Researcher: The target is nitrogen regulatory protein from Pseudomonas aeruginosa.

Target sequence: MIRLEQILTPGRSLVNVPGGSKKRVLEQIANLVARELPEFDAQTIFENLVAREKLGSTGFGNGIAIPHCRLSGCQSPISAVLHLDAPVDFDALDGAPVDLLFVLLVPEAATEEHLELLRQIAAMLDRADVRDRLRSAPTAEALYQIVVDVQNGQ

Starting nanobody, with each chain numbered sequentially: EVQLVESGGGLVQPGRSLTLSCAASGFTFGYQIMGWYRQAPGKQRELVAAIVEILTEYADSVKGRFTISRDNAKNSIYLQMNSLRPEDTALYYCAAITFTSGRVEHYWGQGTQVTVSS

Here is the predicted structure of the unmutated complex.
Amino acid sequence: MIRLEQILTPGRSLVNVPGGSKKRVLEQIANLVARELPEFDAQTIFENLVAREKLGSTGFGNGIAIPHCRLSGCQSPISAVLHLDAPVDFDALDGAPVDLLFVLLVPEAATEEHLELLRQIAAMLDRADVRDRLRSAPTAEALYQIVVDVQNGQ
Amino acid sequence: EVQLVESGGGLVQPGRSLTLSCAASGFTFGYQIMGWYRQAPGKQRELVAAIVEILTEYADSVKGRFTISRDNAKNSIYLQMNSLRPEDTALYYCAAITFTSGRVEHYWGQGTQVTVSS
């Protein structure tokens, strides 16, 4: 079982991220990952995230989105978590704008592992107490640590 | 005990539509990963579509044509198959997918045949 602390870093955890639009948020996600992992091309990540969104919004509900896609050259899953400074429209099923994003990039071949990671993220973010903690995180490090603590049963 | 019962297979012409249904029992349906797999003659079983909550995943070959959905009140998942092609001909299986001790495990239905031909 893949643990989120193995695929998320404090450097891929951001607070007070400028909002704007769904497309700009996806672009910021792509730039974030490429800055920390320069072997990946930001434009490629962005295009893959957009292509996935076109198949159906990843807006989970309750102000949450879980943008995800497959990424060539990816050897193991890569995650990021972002809290926006203002919510943006994400075409979520419940109509709520999104301010909290949990990102998952997976290897081309990882079908079932991808679904289990999505299930874990979705189950965690379905908890109101978890959403409140994440939204209250004052720093990137605090945001990261909350994710780790929650997965460890805290 | 886990039970998965598929229905809705049949013979259809290319370009037409078909809906598969899978009724599930013997487990907590809510966060369960559910999916449709298919196996064409001489090929390995492959994932077609999967769903957990509102999150879906599709094989590239069916994106834009097939839609998986779930109905929690009926403990059921569905596969709407539009614009069917001869290469979609296969035995289609409903599955409940679990991860135990780092392994993927499946609980399979019996399968329902879909044949697409002129």

Modeller: The structures and binding effects here are all computed estimates that would need confirming by experiment.

Researcher: Should I expect Y31I, E53M and I54L to boost binding?

Modeller: Yes, a boost is predicted, and this mutant becomes the working design. In CDR1, Ile31 gives up the tyrosine's hydrogen bond to target Asp126 and packing on Ala123. In CDR2, residue 53 moves from target Phe60 to Ala122 and Asp126, while Leu54 keeps target Phe60 and adds Leu93. The added nonpolar contact may outweigh the lost bond.

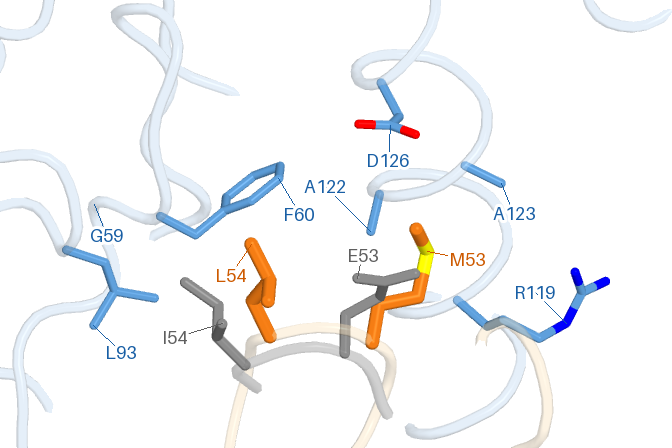
I54L and E53M near target Phe60, Leu93, Ala122 and Asp126, with old side chains gray, new ones orange and target residues blue. Here and below, any dashes link polar atoms that lie close in one sampled model; the discussion ignores those that don't recur across predictions.

Researcher: Comment on whether I31Q with H106K favours or disfavours binding.

Modeller: The pair favours predicted binding and is carried forward. Gln31, like the isoleucine, only grazes the target. In CDR3, Lys106 replaces histidine's hydrogen bond to target Glu112 with a salt bridge, so charge pairing plausibly contributes.

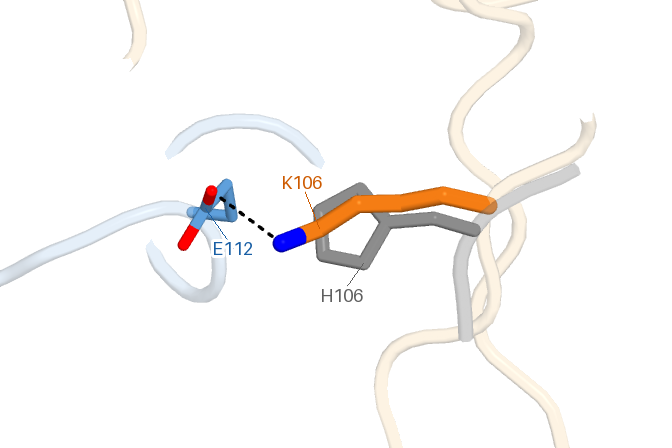
H106K beside target Glu112.

Researcher: What is your verdict on Q31I with Q32S: a help, a hindrance, or neither?

Modeller: A predicted hindrance, so the working design stays. Residue 31 loses light contact with target Ala123 and Asp126, and residue 32 has no steady partner either way. Elsewhere, binder Leu54 leaves target Leu93 and binder Phe99 leaves target Glu112, but other packing appears, so the cause is unclear.

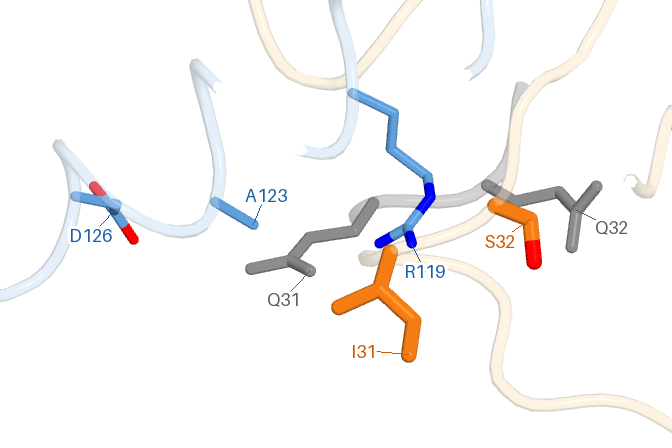
Q31I and Q32S with target Arg119, Ala123 and Asp126.

Researcher: Do Q31I, V52F, E57L and V104K make this a better binder?

Modeller: Yes, as modelled, and all four are kept. The pose shifts, seating Ile31 against target Phe60, Ala123 and Asp126, and the larger Phe52 reaches target Ala122. Leu57 trades glutamate's hydrogen bond to target His68 for packing along Ala110, Thr111 and Glu112. Lys104 forms a salt bridge with that same Glu112, where valine merely rested. Broader packing and charge pairing could both matter, but no single substitution can take the credit.

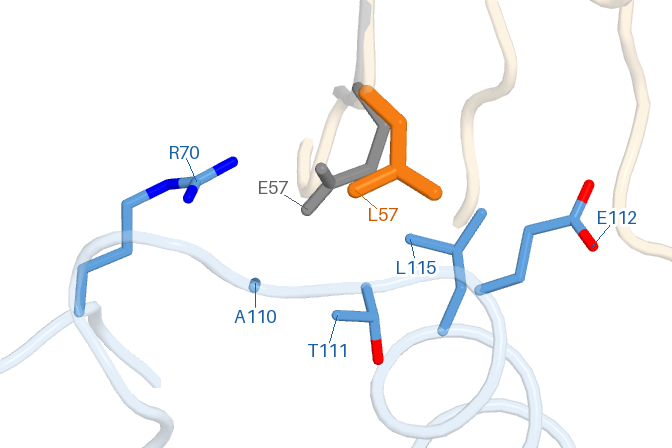
E57L near target Ala110, Thr111, Glu112 and Leu115, with the old binder laid onto the new pose.

Researcher: Which better describes the G30K, Q32S, S101G mutant: stronger than the working design, or weaker?

Modeller: A stronger binder by prediction, and the new working design. Where glycine only brushed target Phe60, Lys30 lies against the ring and forms a salt bridge with target Asp126, a pairing that seems to suit its long chain and charged tip. Ser32 skims target Arg119, which gains a hydrogen bond to the backbone of binder Ile31. Binder residue 101 makes no lasting contact before or after.

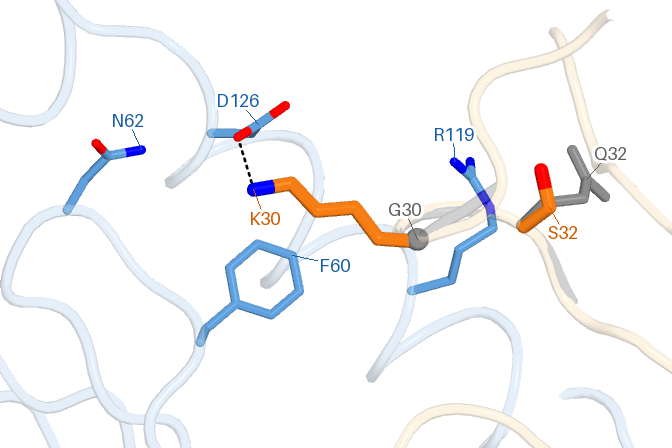
G30K and Q32S with target Phe60, Arg119 and Asp126.

Researcher: Give me a call on T98R with T100I: keep, cut, or indifferent?

Modeller: Indifferent; computed binding is about flat, so the working design is unchanged. Neither CDR3 position engages the target with its old or new side chain, and some extra packing elsewhere brings no evident benefit.

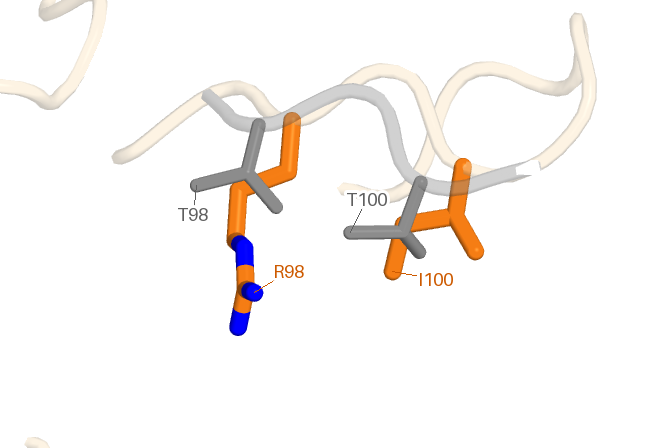
T98R and T100I, with no target residue close enough to draw.

Researcher: Should I expect K30I, I33W and L57Q to boost binding?

Modeller: No, expect a steep decline; they are dropped. The mutant has no reliable modelled placement, so its contacts are unknown. Ile30 cannot keep the salt bridge to target Asp126, tryptophan may crowd the spot where binder Ile33 meets target Leu115, Glu116 and Arg119, and Gln57 makes a packing residue polar.

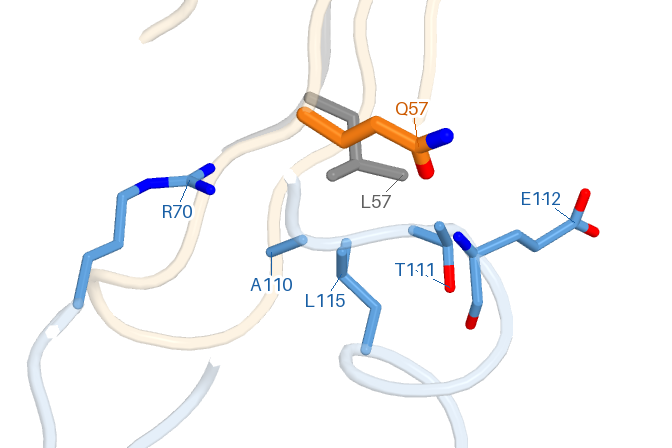
L57Q with target Ala110, Thr111, Glu112 and Leu115.

Researcher: Comment on whether M53S with L55N favours or disfavours binding.

Modeller: It strongly disfavours predicted binding, and neither is kept. In the working design, Met53 lies among target Thr58, Phe60, Ile66, His68 and Leu118, while Leu55 covers target His114, Leu115 and Leu118. Small polar side chains probably cannot cover this largely hydrophobic surface, though the mutant's structure is too uncertain to show it.

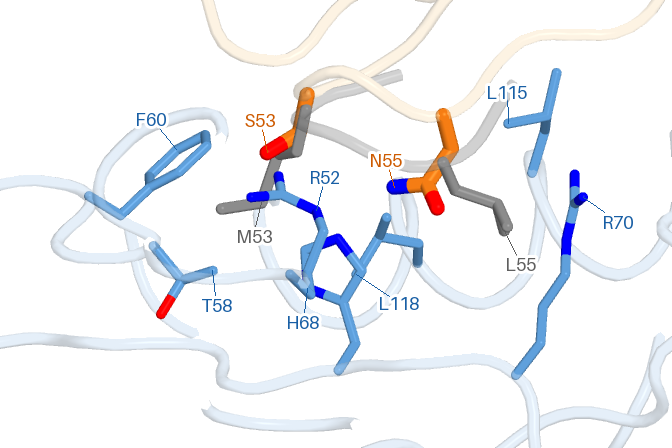
M53S and L55N with target Phe60, His68, Leu115 and Leu118.

Researcher: Your verdict on T98R with K106I: a help, a hindrance, or neither?

Modeller: A help, the predictions say, and both join the working design. Binder Lys106 has by now lost its salt bridge, and neither position holds steady contact with the target before or after. The contacts do not explain this gain.

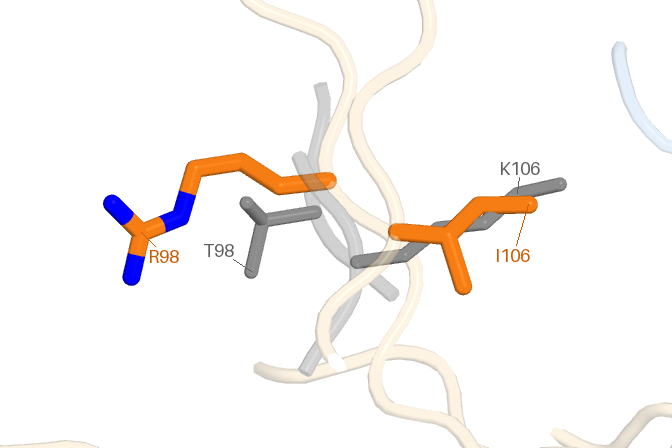
T98R and K106I, with no target residue near enough to show.

Researcher: Do K30N, I33F, I97H and K104Y make this a better binder?

Modeller: No, a far worse one is predicted, so they are discarded. No trustworthy complex emerges. Removing both lysines forfeits the salt bridges to target Asp126 and Glu112, and Phe33 may be too bulky against the target helix. Binder Ile97 only grazed target Glu112, so it had little contact to lose.

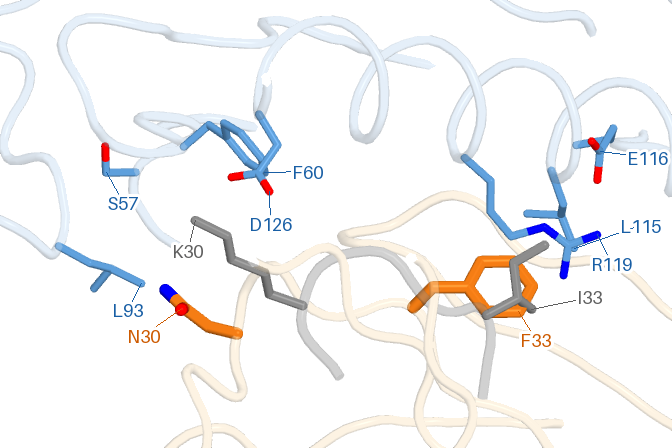
I33F and K30N with target Phe60, Leu115, Arg119 and Asp126.

Researcher: Is the M53T, L54W, L57Q mutant stronger than the working design, or weaker?

Modeller: Much weaker, as computed, and it is set aside. Thr53 retains only faint contact with target His68 and Leu118. Trp54 still leans on target Arg52 and His68 but loses leucine's backbone hydrogen bonds to both. Gln57 gains a hydrogen bond to the backbone of target Glu112 while losing Ala110 and Leu115. Together they appear to loosen CDR2's fit.

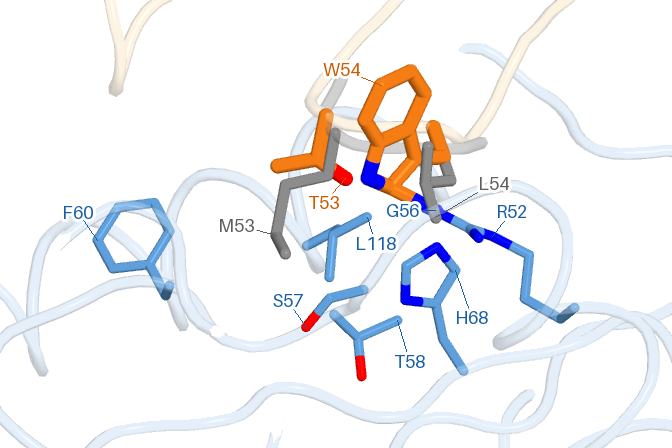
L54W and M53T with target Arg52, Phe60, His68 and Leu118.

Researcher: Give me a call on F52A, M53L, L54S and F99W: keep, cut, or indifferent?

Modeller: Cut; predicted binding worsens. Ala52 touches target Leu115 but gives up the ring's contacts with Leu118, Arg119 and Ala122. Ser54 hydrogen-bonds to target Arg52 and His68 without leucine's packing. Leu53 preserves most of methionine's contacts and Trp99 adds target Glu112, so lost bulk at 52 and 54 seems the likelier cause.

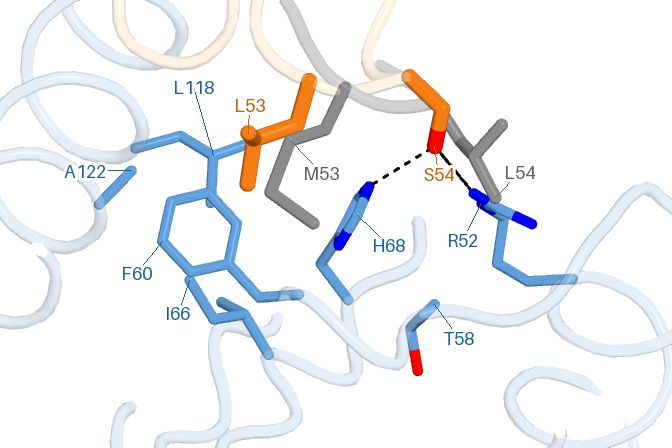
M53L and L54S with target Arg52, Phe60, Ile66 and His68.

Researcher: Should I expect I33P with F52Y to boost binding?

Modeller: No, expect a large decline; the working design stands. Without a dependable bound structure, the reasons are guesses. Proline may distort the backbone where Ile33 meets the target helix, and tyrosine may force a hydroxyl into Phe52's seat by target Leu118 and Ala122.

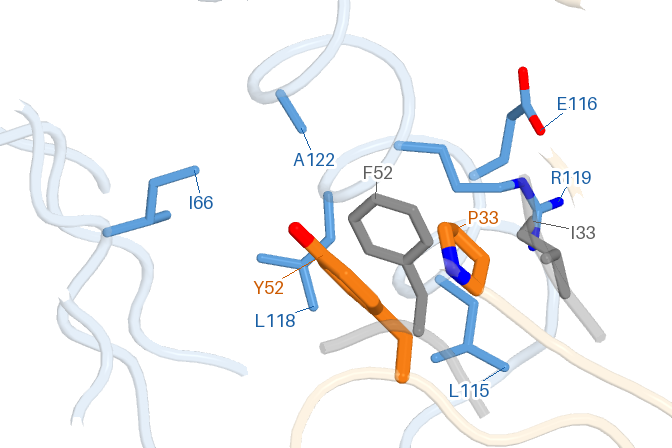
F52Y and I33P with target Leu115, Leu118, Arg119 and Ala122.

Researcher: Comment on whether A50W with K104Y favours or disfavours binding.

Modeller: It disfavours modelled binding and is not adopted. Trp50 presses on target Glu112 and Leu115, where alanine hardly reached. Tyr104 exchanges the salt bridge to target Glu112 for a hydrogen bond and packing with Glu116, and binder Ile31 loses its backbone bond to target Arg119. The new contacts apparently fail to compensate.

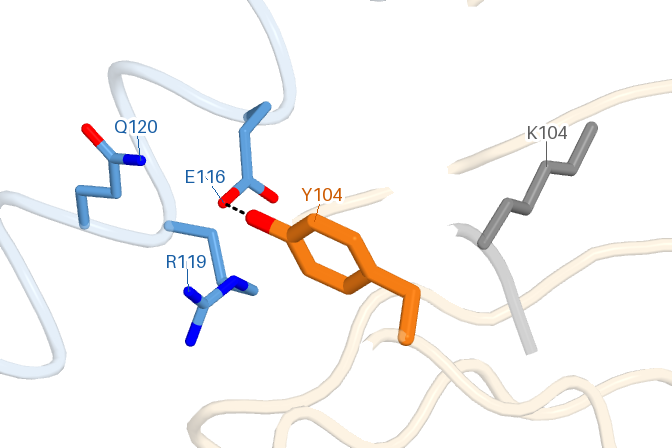
K104Y near target Glu116, Arg119 and Gln120, with the old binder laid onto the new pose.

Researcher: Which design is best overall?

Modeller: The working design after T98R and K106I, predicted to bind far better than the start, with a confidently modelled interface.

Final sequence: EVQLVESGGGLVQPGRSLTLSCAASGFTFKISIMGWYRQAPGKQRELVAAIFMLLTLYADSVKGRFTISRDNAKNSIYLQMNSLRPEDTALYYCAAIRFTGGRKEIYWGQGTQVTVSS

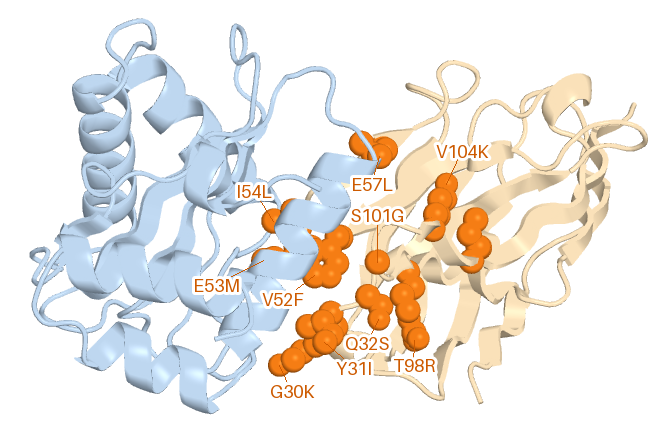
The final complex, target pale blue and binder pale orange, with side chains that differ from the start as orange spheres.

Researcher: What does this target want from a binder?

Modeller: The predictions favour a hydrophobic CDR2. Binder Phe52, Met53, Leu55 and Leu57 cover the surface around target Phe60, Ile66, Leu115 and Leu118, while binder Leu54 packs and makes backbone hydrogen bonds at target Arg52 and His68. They also favour isoleucines at binder positions 31 and 33 against the target helix, and lysines at 30 and 104 to pair with target Asp126 and Glu112.

They discourage small or polar replacements in that CDR2 stretch, aromatics or proline at 33, and removal of those lysines. Because the substitutions come in groups, each single-position preference remains an inference.